The target is an IclR family transcriptional regulator from Desulfobacter hydrogenophilus, or possibly a single domain of it, and the binder is a nanobody. The site centers on a helix whose small and hydrophobic residues give way to an acidic patch at one end, with strands and other helices close by.

Target sequence: MAIIRFLSEQRQPVPGVEVARAVSIPSGTAMCHLVTLEDDRMVRRVGEHWELGDGMAILWARRKSQIESGIDRMKTNLSDIGA

Starting nanobody: QVQLQESGGGLVQAGGSLRLSCAASGRTSSIRAMGWFRQAPGKEREFVATIGWRGGSTYYTDSVKGRFTISRDNAKNTVYLQMNSLKPDDTAVYYCAAFRLYFDDDDNLVLEEYWGQGTQVTVSS

Here is the predicted structure of the unmutated complex.
């Protein structure tokens, strides 16, 4: 979360060492966190720098679709029970 | 949670090779990266390599580039570290790490770290 907040406040992509410094964790740990976030498109790499990705909007859209499908199944099941 | 089991450590002569393995079990479906760290006696734990679980992006610390290769087998929930051209400076306990990313019940984005117990690598001259 702190990495996401930090990157959202930057005007340009930042190197991983600056991310580590900003969130007060070792550089190697920050790299692993950035790769973790990159795997879900929450951040993206630009050369050797990092910036916020568009994965939050993508994940939100996927989550919304899953909720809507569940609601549709519930409506179908309820229709089958009652008249 | 996630349990990690390292294997493949041992004693090897300088210039030799070893392959470390780390198998993940438990709540593995939200693992998004795995990696290796190492700790020599009297030193802080240092990053070695990491791999993105689905995308396969790899990153290495400078001192191991060209000698070590991280890879993964998603079906076995296992990460590997192939260590070639080993040097005495590579002597350390090597720890596997796994990183989960998920939304909790309050829709907060959560990143969790899990660590193995470590495997000893000793490189003699």
């Amino acid at each position: 979360m702190a990495i996401i907040r930090f990157l959202s406040e930057q005007r340009q992509p930042v190197p991983g060492v600056e991310v580590a410094r900003a969130v007060s964790i070792p550089s190697g740990t920050a790299m692993c966190h950035l790769v973790t976030l990159e795997d879900d498109r929450m951040v993206r790499r630009v050369g050797e720098h990092w910036e916020l990705g568009d994965g939050m909007a993508i994940l939100w859209a996927r989550r919304k679709s899953q909720i809507e499908s569940g609601i549709d199944r519930m409506k179908t099941n309820l229709s089958d029970i009652g008249a | 949670q996630v349990q990690l089991q390292e294997s493949g450590g041992g004693l090897v002569q300088a210039g030799g090779s070893l392959r470390l393995s780390c198998a993940a079990s438990g709540r593995t479906s939200s693992i998004r990266a795995m990696g290796w760290f190492r700790q020599a006696p009297g030193k802080e734990r240092e990053f070695v390599a990491t791999i993105g679980w689905r995308g396969g992006s790899t990153y290495y610390t400078d001192s191991v580039k060209g000698r070590f290769t991280i890879s993964r087998d998603n079906a076995k929930n296992t990460v590997y570290l192939q260590m070639n051209s080993l040097k005495p400076d590579d002597t350390a306990v090597y720890y596997c790490a796994a990183f989960r990313l998920y939304f909790d019940d309050d829709d907060n984005l959560v990143l969790e770290e899990y660590w193995g117990q470590g495997t000893q690598v000793t490189v003699s001259s």

Residues are numbered sequentially along each chain, not by an antibody scheme. All structures and binding effects here, however plausible, are computed predictions and not measurements.

At the start, the nanobody's framework residues Phe37 and Phe47 cover the target helix around Gly28 and Cys32. CDR3 lies against the target's His33, Thr36 and Leu37, while CDR1 and CDR2 reach its acidic Glu38, Asp39 and Asp40. Every mutation is in the nanobody, and each variant is built on and compared with the best design so far, called the parent.

Were the nanobody to take on Glu113 to Thr, the predicted result would be a loss of binding. In the parent, this CDR3 glutamate forms a hydrogen bond with the target's His33, which the shorter threonine only grazes. The missing bond may be what costs this particular design, though one comparison cannot show that it is generally needed. Glu113 stays.

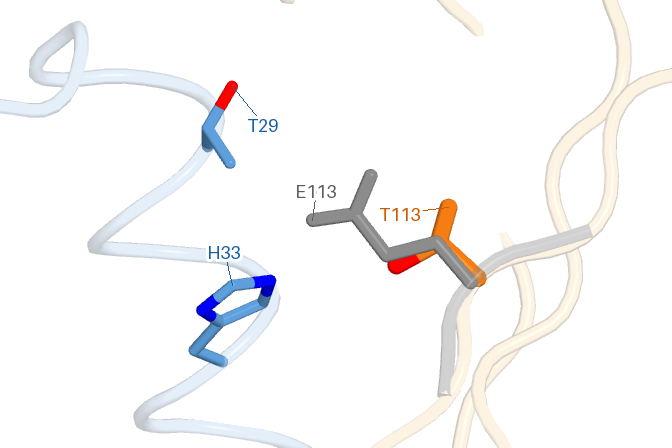
Glu113 to Thr near the target's Thr29 and His33, with the old side chain in gray, the new one in orange and target residues in blue. Here and below, any dashes link polar atoms that lie close in one sampled model; the discussion ignores those that don't recur across predictions.

Phe99 to Ile is a large predicted step back from the parent. The CDR3 phenylalanine rests on the target's Cys32, His33 and Thr36, in the middle of the site, and with isoleucine no reliable complex emerges. Both side chains are hydrophobic, so the likely issue is shape: a short, branched group cannot cover the surface as a flat ring does.

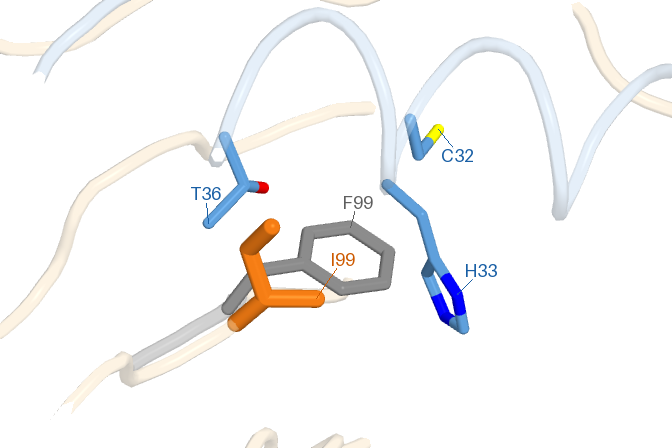
Phe99 to Ile, overlaid on the parent's pose, with the target's Cys32, His33 and Thr36.

Against the target, Arg32 to Tyr makes for a much worse binder in the prediction. This CDR1 arginine lies along the target's Thr36, Asp39 and Asp40 and forms a salt bridge with Asp40. The tyrosine variant has no convincing placement, plausibly because it puts a stiff, neutral ring where the acidic patch favors a flexible, positive side chain.

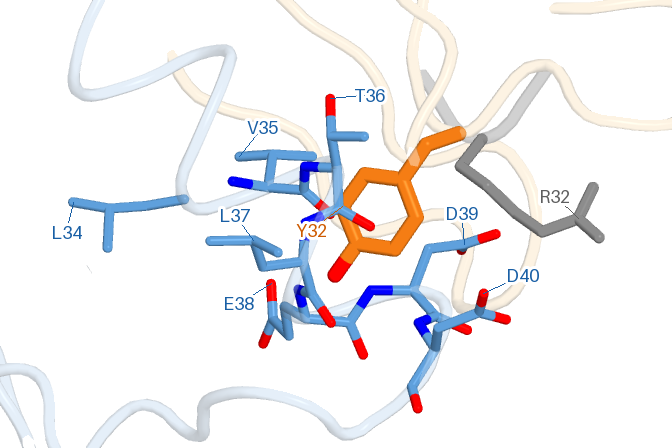
Arg32 to Tyr, overlaid on the parent's pose, beside the target's Thr36, Asp39 and Asp40.

The variant combining Thr50 to Ser, Arg54 to Asn and Leu109 to Tyr has far lower predicted affinity than the parent. In CDR2, Thr50 sits against the target's Cys32 and Val35, and Arg54 forms salt bridges with its Asp39 and Asp40. Leu109, in CDR3, only brushes the target's Met1, Leu37 and Met42.

The variant trims a packing group, removes a charge and adds bulk all at once, and its position on the target becomes uncertain. The lost charge is a natural suspect, but the effects cannot be separated.

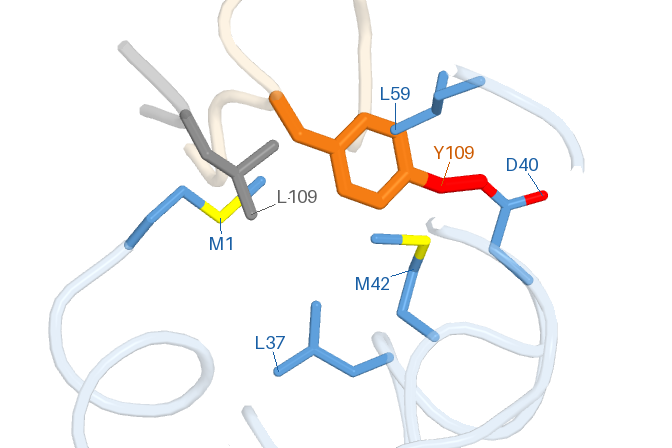
Leu109 to Tyr among the target's Met1, Leu37, Asp40, Met42 and Leu59.

The computed effect of Leu111 to Ile is favorable for binding. Leucine at this CDR3 position contacts the target's His33 and Thr36. Isoleucine keeps those contacts and also meets the target's Met1 and Leu37. The two side chains are the same size, so moving the branch closer to the backbone seems simply to fit this hydrophobic corner better. This variant becomes the parent.

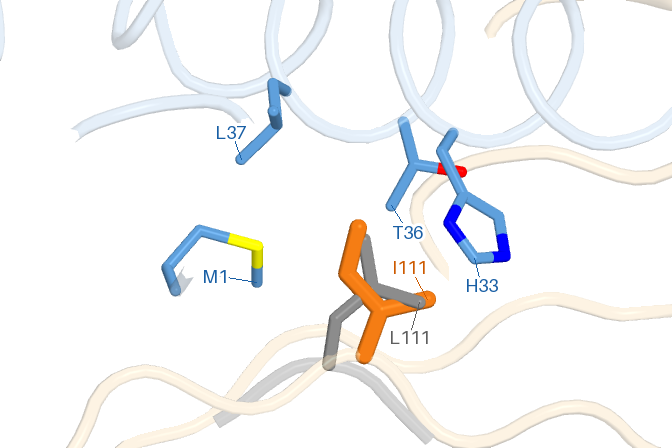
Leu111 to Ile with the target's Met1, His33, Thr36 and Leu37.

When Ala33 to Glu, Tyr59 to Ala and Ile111 to Leu are introduced together, the modelled complex is much weaker. The nanobody's Ala33 fits against the target's Val35 and Thr36. Its Tyr59, in CDR2, spreads over the target's Met31, Val35, Arg45 and Trp50 and forms a hydrogen bond with Glu38.

No dependable binding geometry remains. Glutamate brings a negative charge near an acidic surface, alanine strips away the ring, and leucine undoes the previous gain. Any of these could contribute.

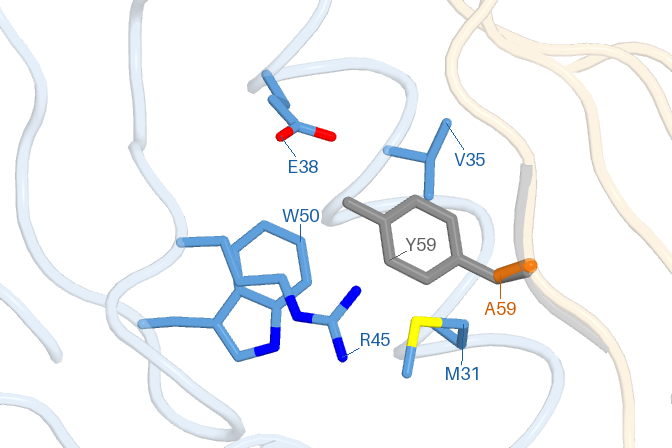
Tyr59 to Ala, overlaid on the parent's pose, with the target's Met31, Val35, Glu38, Arg45 and Trp50.

Were the nanobody to take on Arg32 to Phe, Tyr59 to His and Ile111 to Leu, a large loss of binding would be expected. Phenylalanine cannot make the salt bridge to the target's Asp40, histidine offers a smaller, more polar ring to the patch around its Met31 and Trp50, and position 111 again reverts. The variant finds no settled orientation. That agrees with the earlier aromatic at position 32, although the blame may be shared here.

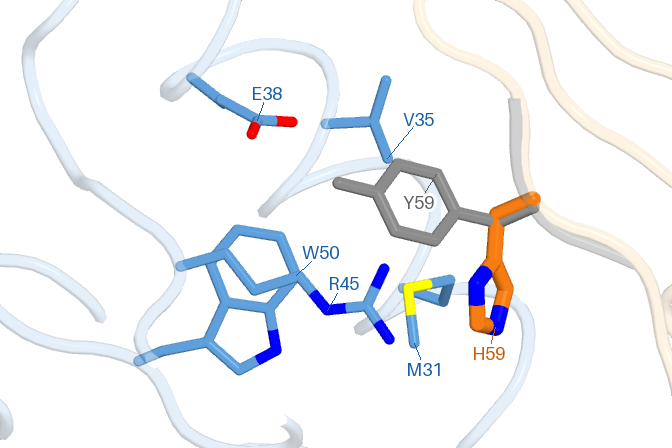
Tyr59 to His, overlaid on the parent's pose, facing the target's Met31, Val35, Glu38, Arg45 and Trp50.

Gly55 to Asn is a predicted improvement on the parent. The CDR2 glycine makes a backbone hydrogen bond to the target's Asp39. Asparagine preserves it and adds side-chain contact with the same residue, and the nanobody's neighboring Arg54 now nestles against Asp39 too. A modest polar side chain appears to help the loop close around this aspartate. Asn55 is carried forward alongside Ile111.

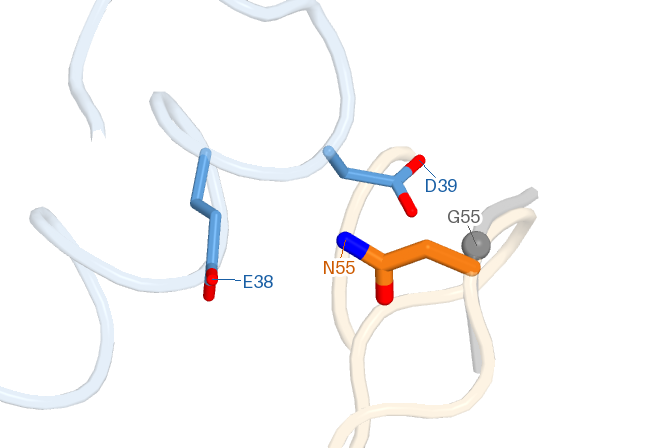
Gly55 to Asn next to the target's Glu38 and Asp39.

Together, Ala33 to Ile, Tyr59 to Arg and Phe99 to Tyr make for a far poorer predicted binder. The variant yields no trustworthy complex, so explanations must come from the parent. Isoleucine may crowd the target's Val35 and Thr36, where alanine already makes contact. Arginine puts a positive charge near the target's Arg45 and a largely hydrophobic patch. Tyrosine adds a hydroxyl to the ring that covers the target's Cys32, His33 and Thr36. This variant cannot tell us which change matters.

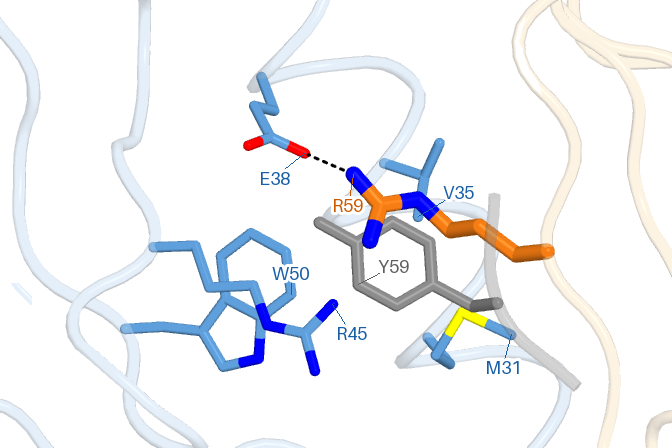
Tyr59 to Arg with the target's Met31, Val35, Glu38, Arg45 and Trp50.

With Ser57 to Tyr, predicted affinity is similar to the parent's. The CDR2 serine makes only glancing contact with the target's Glu38, whereas tyrosine leans against it. There is evidently room for a large side chain, but a neutral ring seems to gain little from touching a carboxylate. The parent keeps its serine.

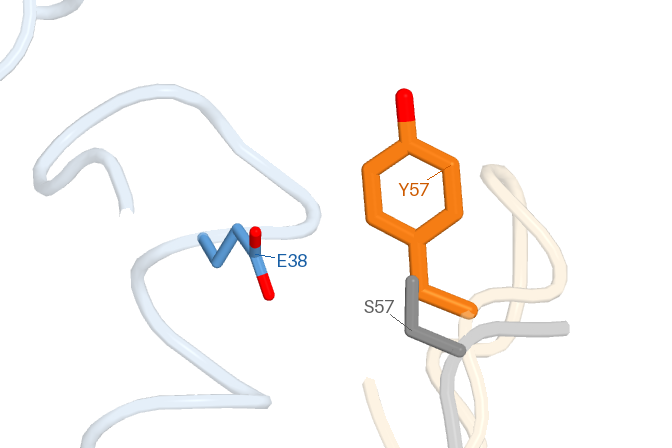
Ser57 to Tyr beside the target's Glu38.

The combined effect of Ser57 to Arg, Tyr59 to Ile and Phe99 to Tyr is computed to be favorable for binding. Arg57 lies against the target's Glu38 and forms a salt bridge with it. Ile59 gives up tyrosine's hydrogen bond to that glutamate but still covers the target's Met31, Val35, Arg45 and Trp50. Tyr99 keeps phenylalanine's contacts with the target's Cys32, His33 and Thr36.

One reading is that position 57 takes over the polar interaction, leaving position 59 to do the hydrophobic packing. No single mutation can be credited, but Tyr99 is clearly acceptable in this company. All three enter the new parent.

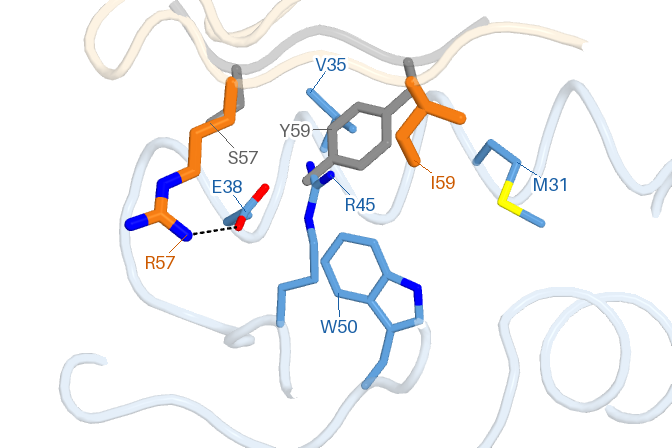
Tyr59 to Ile and Ser57 to Arg with the target's Met31, Val35, Glu38, Arg45 and Trp50.

When Arg32 to Tyr is introduced into this parent, the predicted complex is much weaker. Arginine still lies along the target's Thr36 and Asp39 and pairs with Asp40, and without it the nanobody again has no clear way to sit on the target. The gains elsewhere apparently do not compensate, which strengthens the case for a positive side chain here.

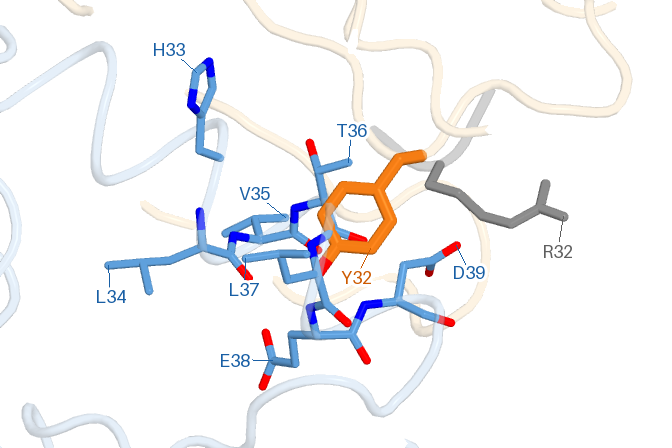
Arg32 to Tyr, overlaid on the parent's pose, near the target's Thr36, Glu38 and Asp39.

Were the nanobody to take on Tyr99 to Leu, the modelled result would be a large loss of binding. The ring over the target's Cys32, His33 and Thr36 disappears, and no credible complex is left. Leucine thus fares as isoleucine did, while both phenylalanine and tyrosine can hold the position. A broad aromatic face seems to matter more than hydrophobicity alone.

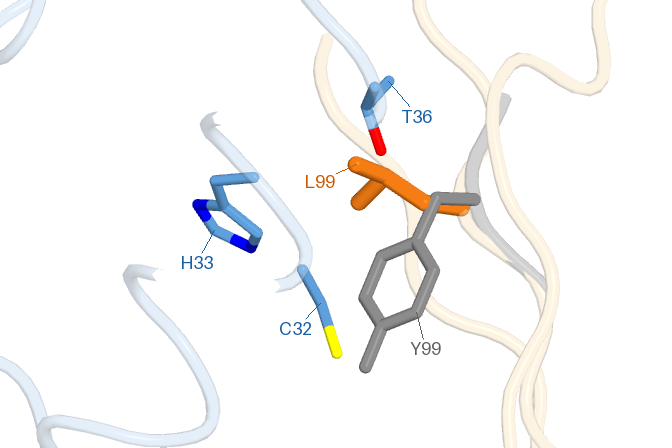
Tyr99 to Leu, overlaid on the parent's pose, with the target's Cys32, His33 and Thr36.

Ile51 to Val brings essentially no predicted change from the parent. Either side chain at this CDR2 position only skims the target's Val35, so removing one carbon probably alters little at the interface. Ile51 is retained.

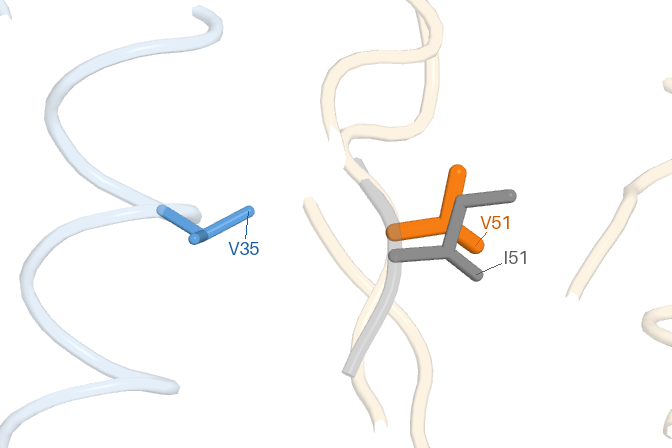
Ile51 to Val near the target's Val35.

Against the target, Glu113 to Thr now makes for a binder predicted to be about as good as its parent. As before, the hydrogen bond to the target's His33 gives way to a faint touch. The local contacts do not explain why this mutation was costly earlier and is harmless now, though the interface may have come to depend less on that bond. With nothing gained, Glu113 stays.

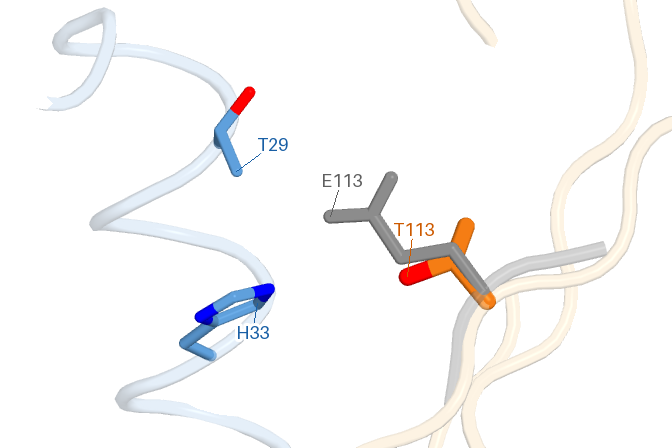
Glu113 to Thr beside the target's Thr29 and His33.

The Leu101 to Phe variant has lower predicted affinity than the parent. Leucine at this CDR3 position contacts the target's Leu37 and Asp40. Phenylalanine keeps those contacts and reaches Met42, and the nanobody's Leu109 gains contact with the target's Leu37.

Elsewhere, however, the nanobody's Ile111 comes away from the target's Thr36, and a salt bridge that the parent makes between its Asp107 and the target's Arg63 is lost. The larger ring may rearrange CDR3, costing more than its new contacts repay. The parent keeps Leu101.

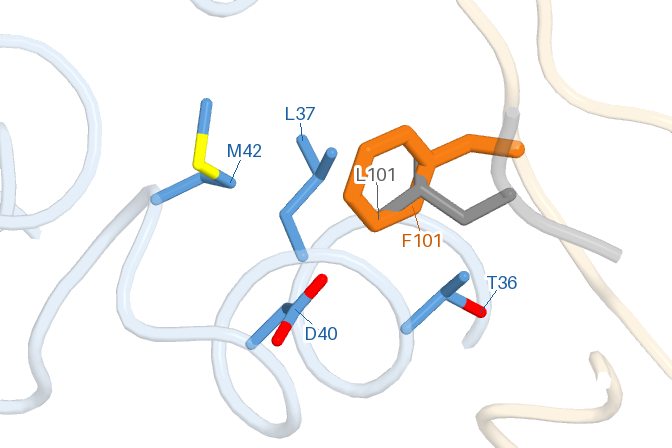
Leu101 to Phe among the target's Thr36, Leu37, Asp40 and Met42.

The computed effect of Phe103 to His is roughly neutral for binding. The CDR3 phenylalanine rests on the target's Leu59, while histidine makes no lasting contact with the target. The salt bridge from the nanobody's Asp107 to the target's Arg63 also goes. Both interactions therefore look dispensable, and losing that bridge is unlikely to explain the previous variant by itself. The parent is unchanged.

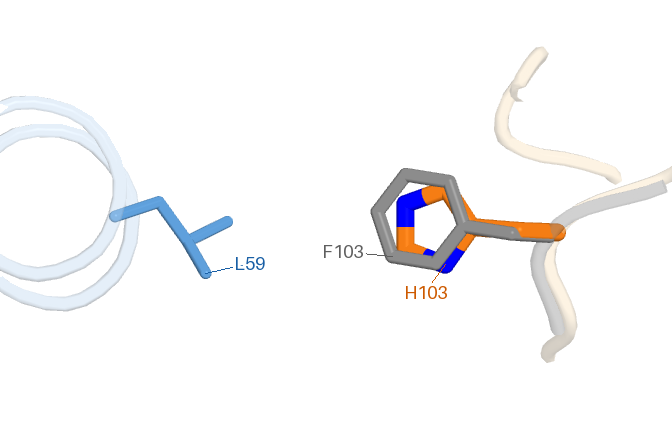
Phe103 to His near the target's Leu59.

When Glu113 to Asp is introduced, the modelled complex is about as tight as the parent's. The shorter acid keeps the hydrogen bond to the target's His33 and also presses against it. Since threonine does about as well in this parent without the bond, the position now seems fairly permissive. The mutation is not carried forward.

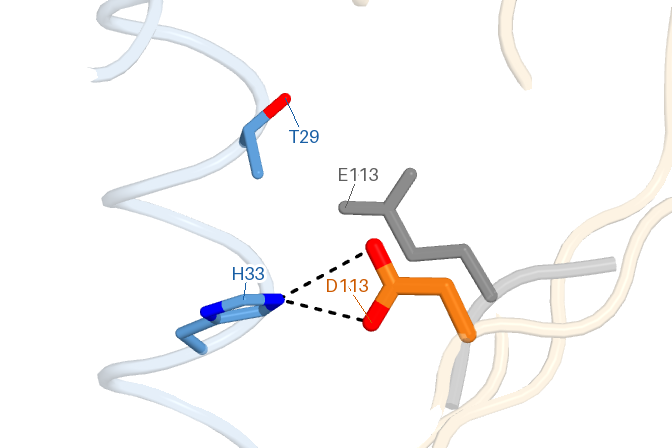
Glu113 to Asp with the target's Thr29 and His33.

Were the nanobody to take on Arg57 to His, the predicted result would be a loss of binding. Histidine still touches the target's Glu38, but a hydrogen bond replaces the salt bridge. The bridge between the nanobody's Asp107 and the target's Arg63 is lost as well, though that looked dispensable before. Histidine is mostly uncharged at neutral pH, and together with tyrosine's lack of effect here, this suggests that Glu38 rewards charge more than simple contact. Arg57 stays.

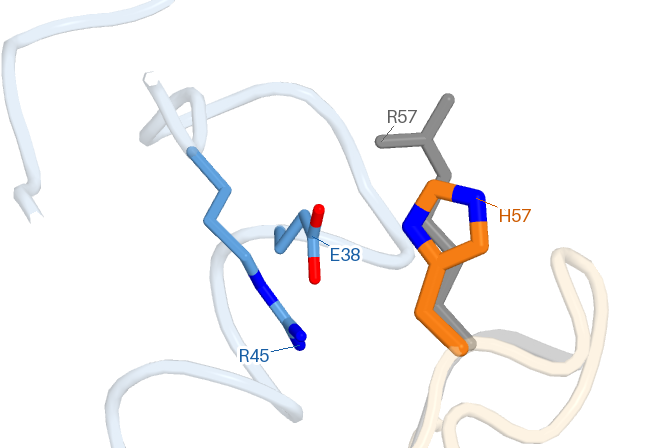
Arg57 to His beside the target's Glu38 and Arg45.

The best design overall carries Gly55 to Asn, Ser57 to Arg, Tyr59 to Ile, Phe99 to Tyr and Leu111 to Ile. It is predicted to bind far better than the starting nanobody, with a well-defined modelled interface.

Final nanobody: QVQLQESGGGLVQAGGSLRLSCAASGRTSSIRAMGWFRQAPGKEREFVATIGWRNGRTIYTDSVKGRFTISRDNAKNTVYLQMNSLKPDDTAVYYCAAYRLYFDDDDNLVIEEYWGQGTQVTVSS

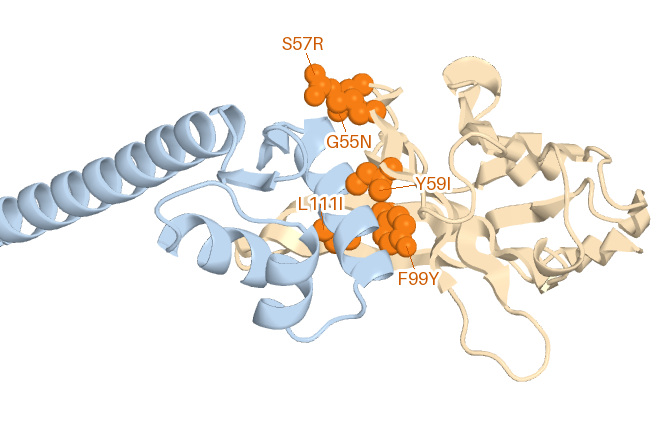
The whole final complex, with the target in pale blue, the nanobody in pale orange and the side chains that differ from the start as orange spheres.

The predictions favor a binder that covers the face of the target helix and meets its acidic end with positive charge. In this nanobody, that means an aromatic ring at position 99 over the target's Cys32, His33 and Thr36, arginine at 32 for the target's Asp40, and arginine at 57 for its Glu38. Asparagine at 55 helps against the target's Asp39. The nanobody's Arg54 pairs with the same acidic patch, though it was never changed on its own.

Around these, the predictions favor well-fitted hydrophobic side chains: isoleucine at 111 against the target's Met1 and Leu37, leucine at 101, and isoleucine or tyrosine at 59 over the target's Met31, Val35 and Trp50. Positions 51 and 103 tolerate the changes tried, as does 113 in the improved design.

They disfavor an aliphatic residue at 99, an aromatic at 32, histidine in place of Arg57 and the bulk of phenylalanine at 101. Larger residues at 33, and alanine, histidine or arginine at 59, appear only in combinations predicted to bind poorly, so they call for caution without being individually ruled out.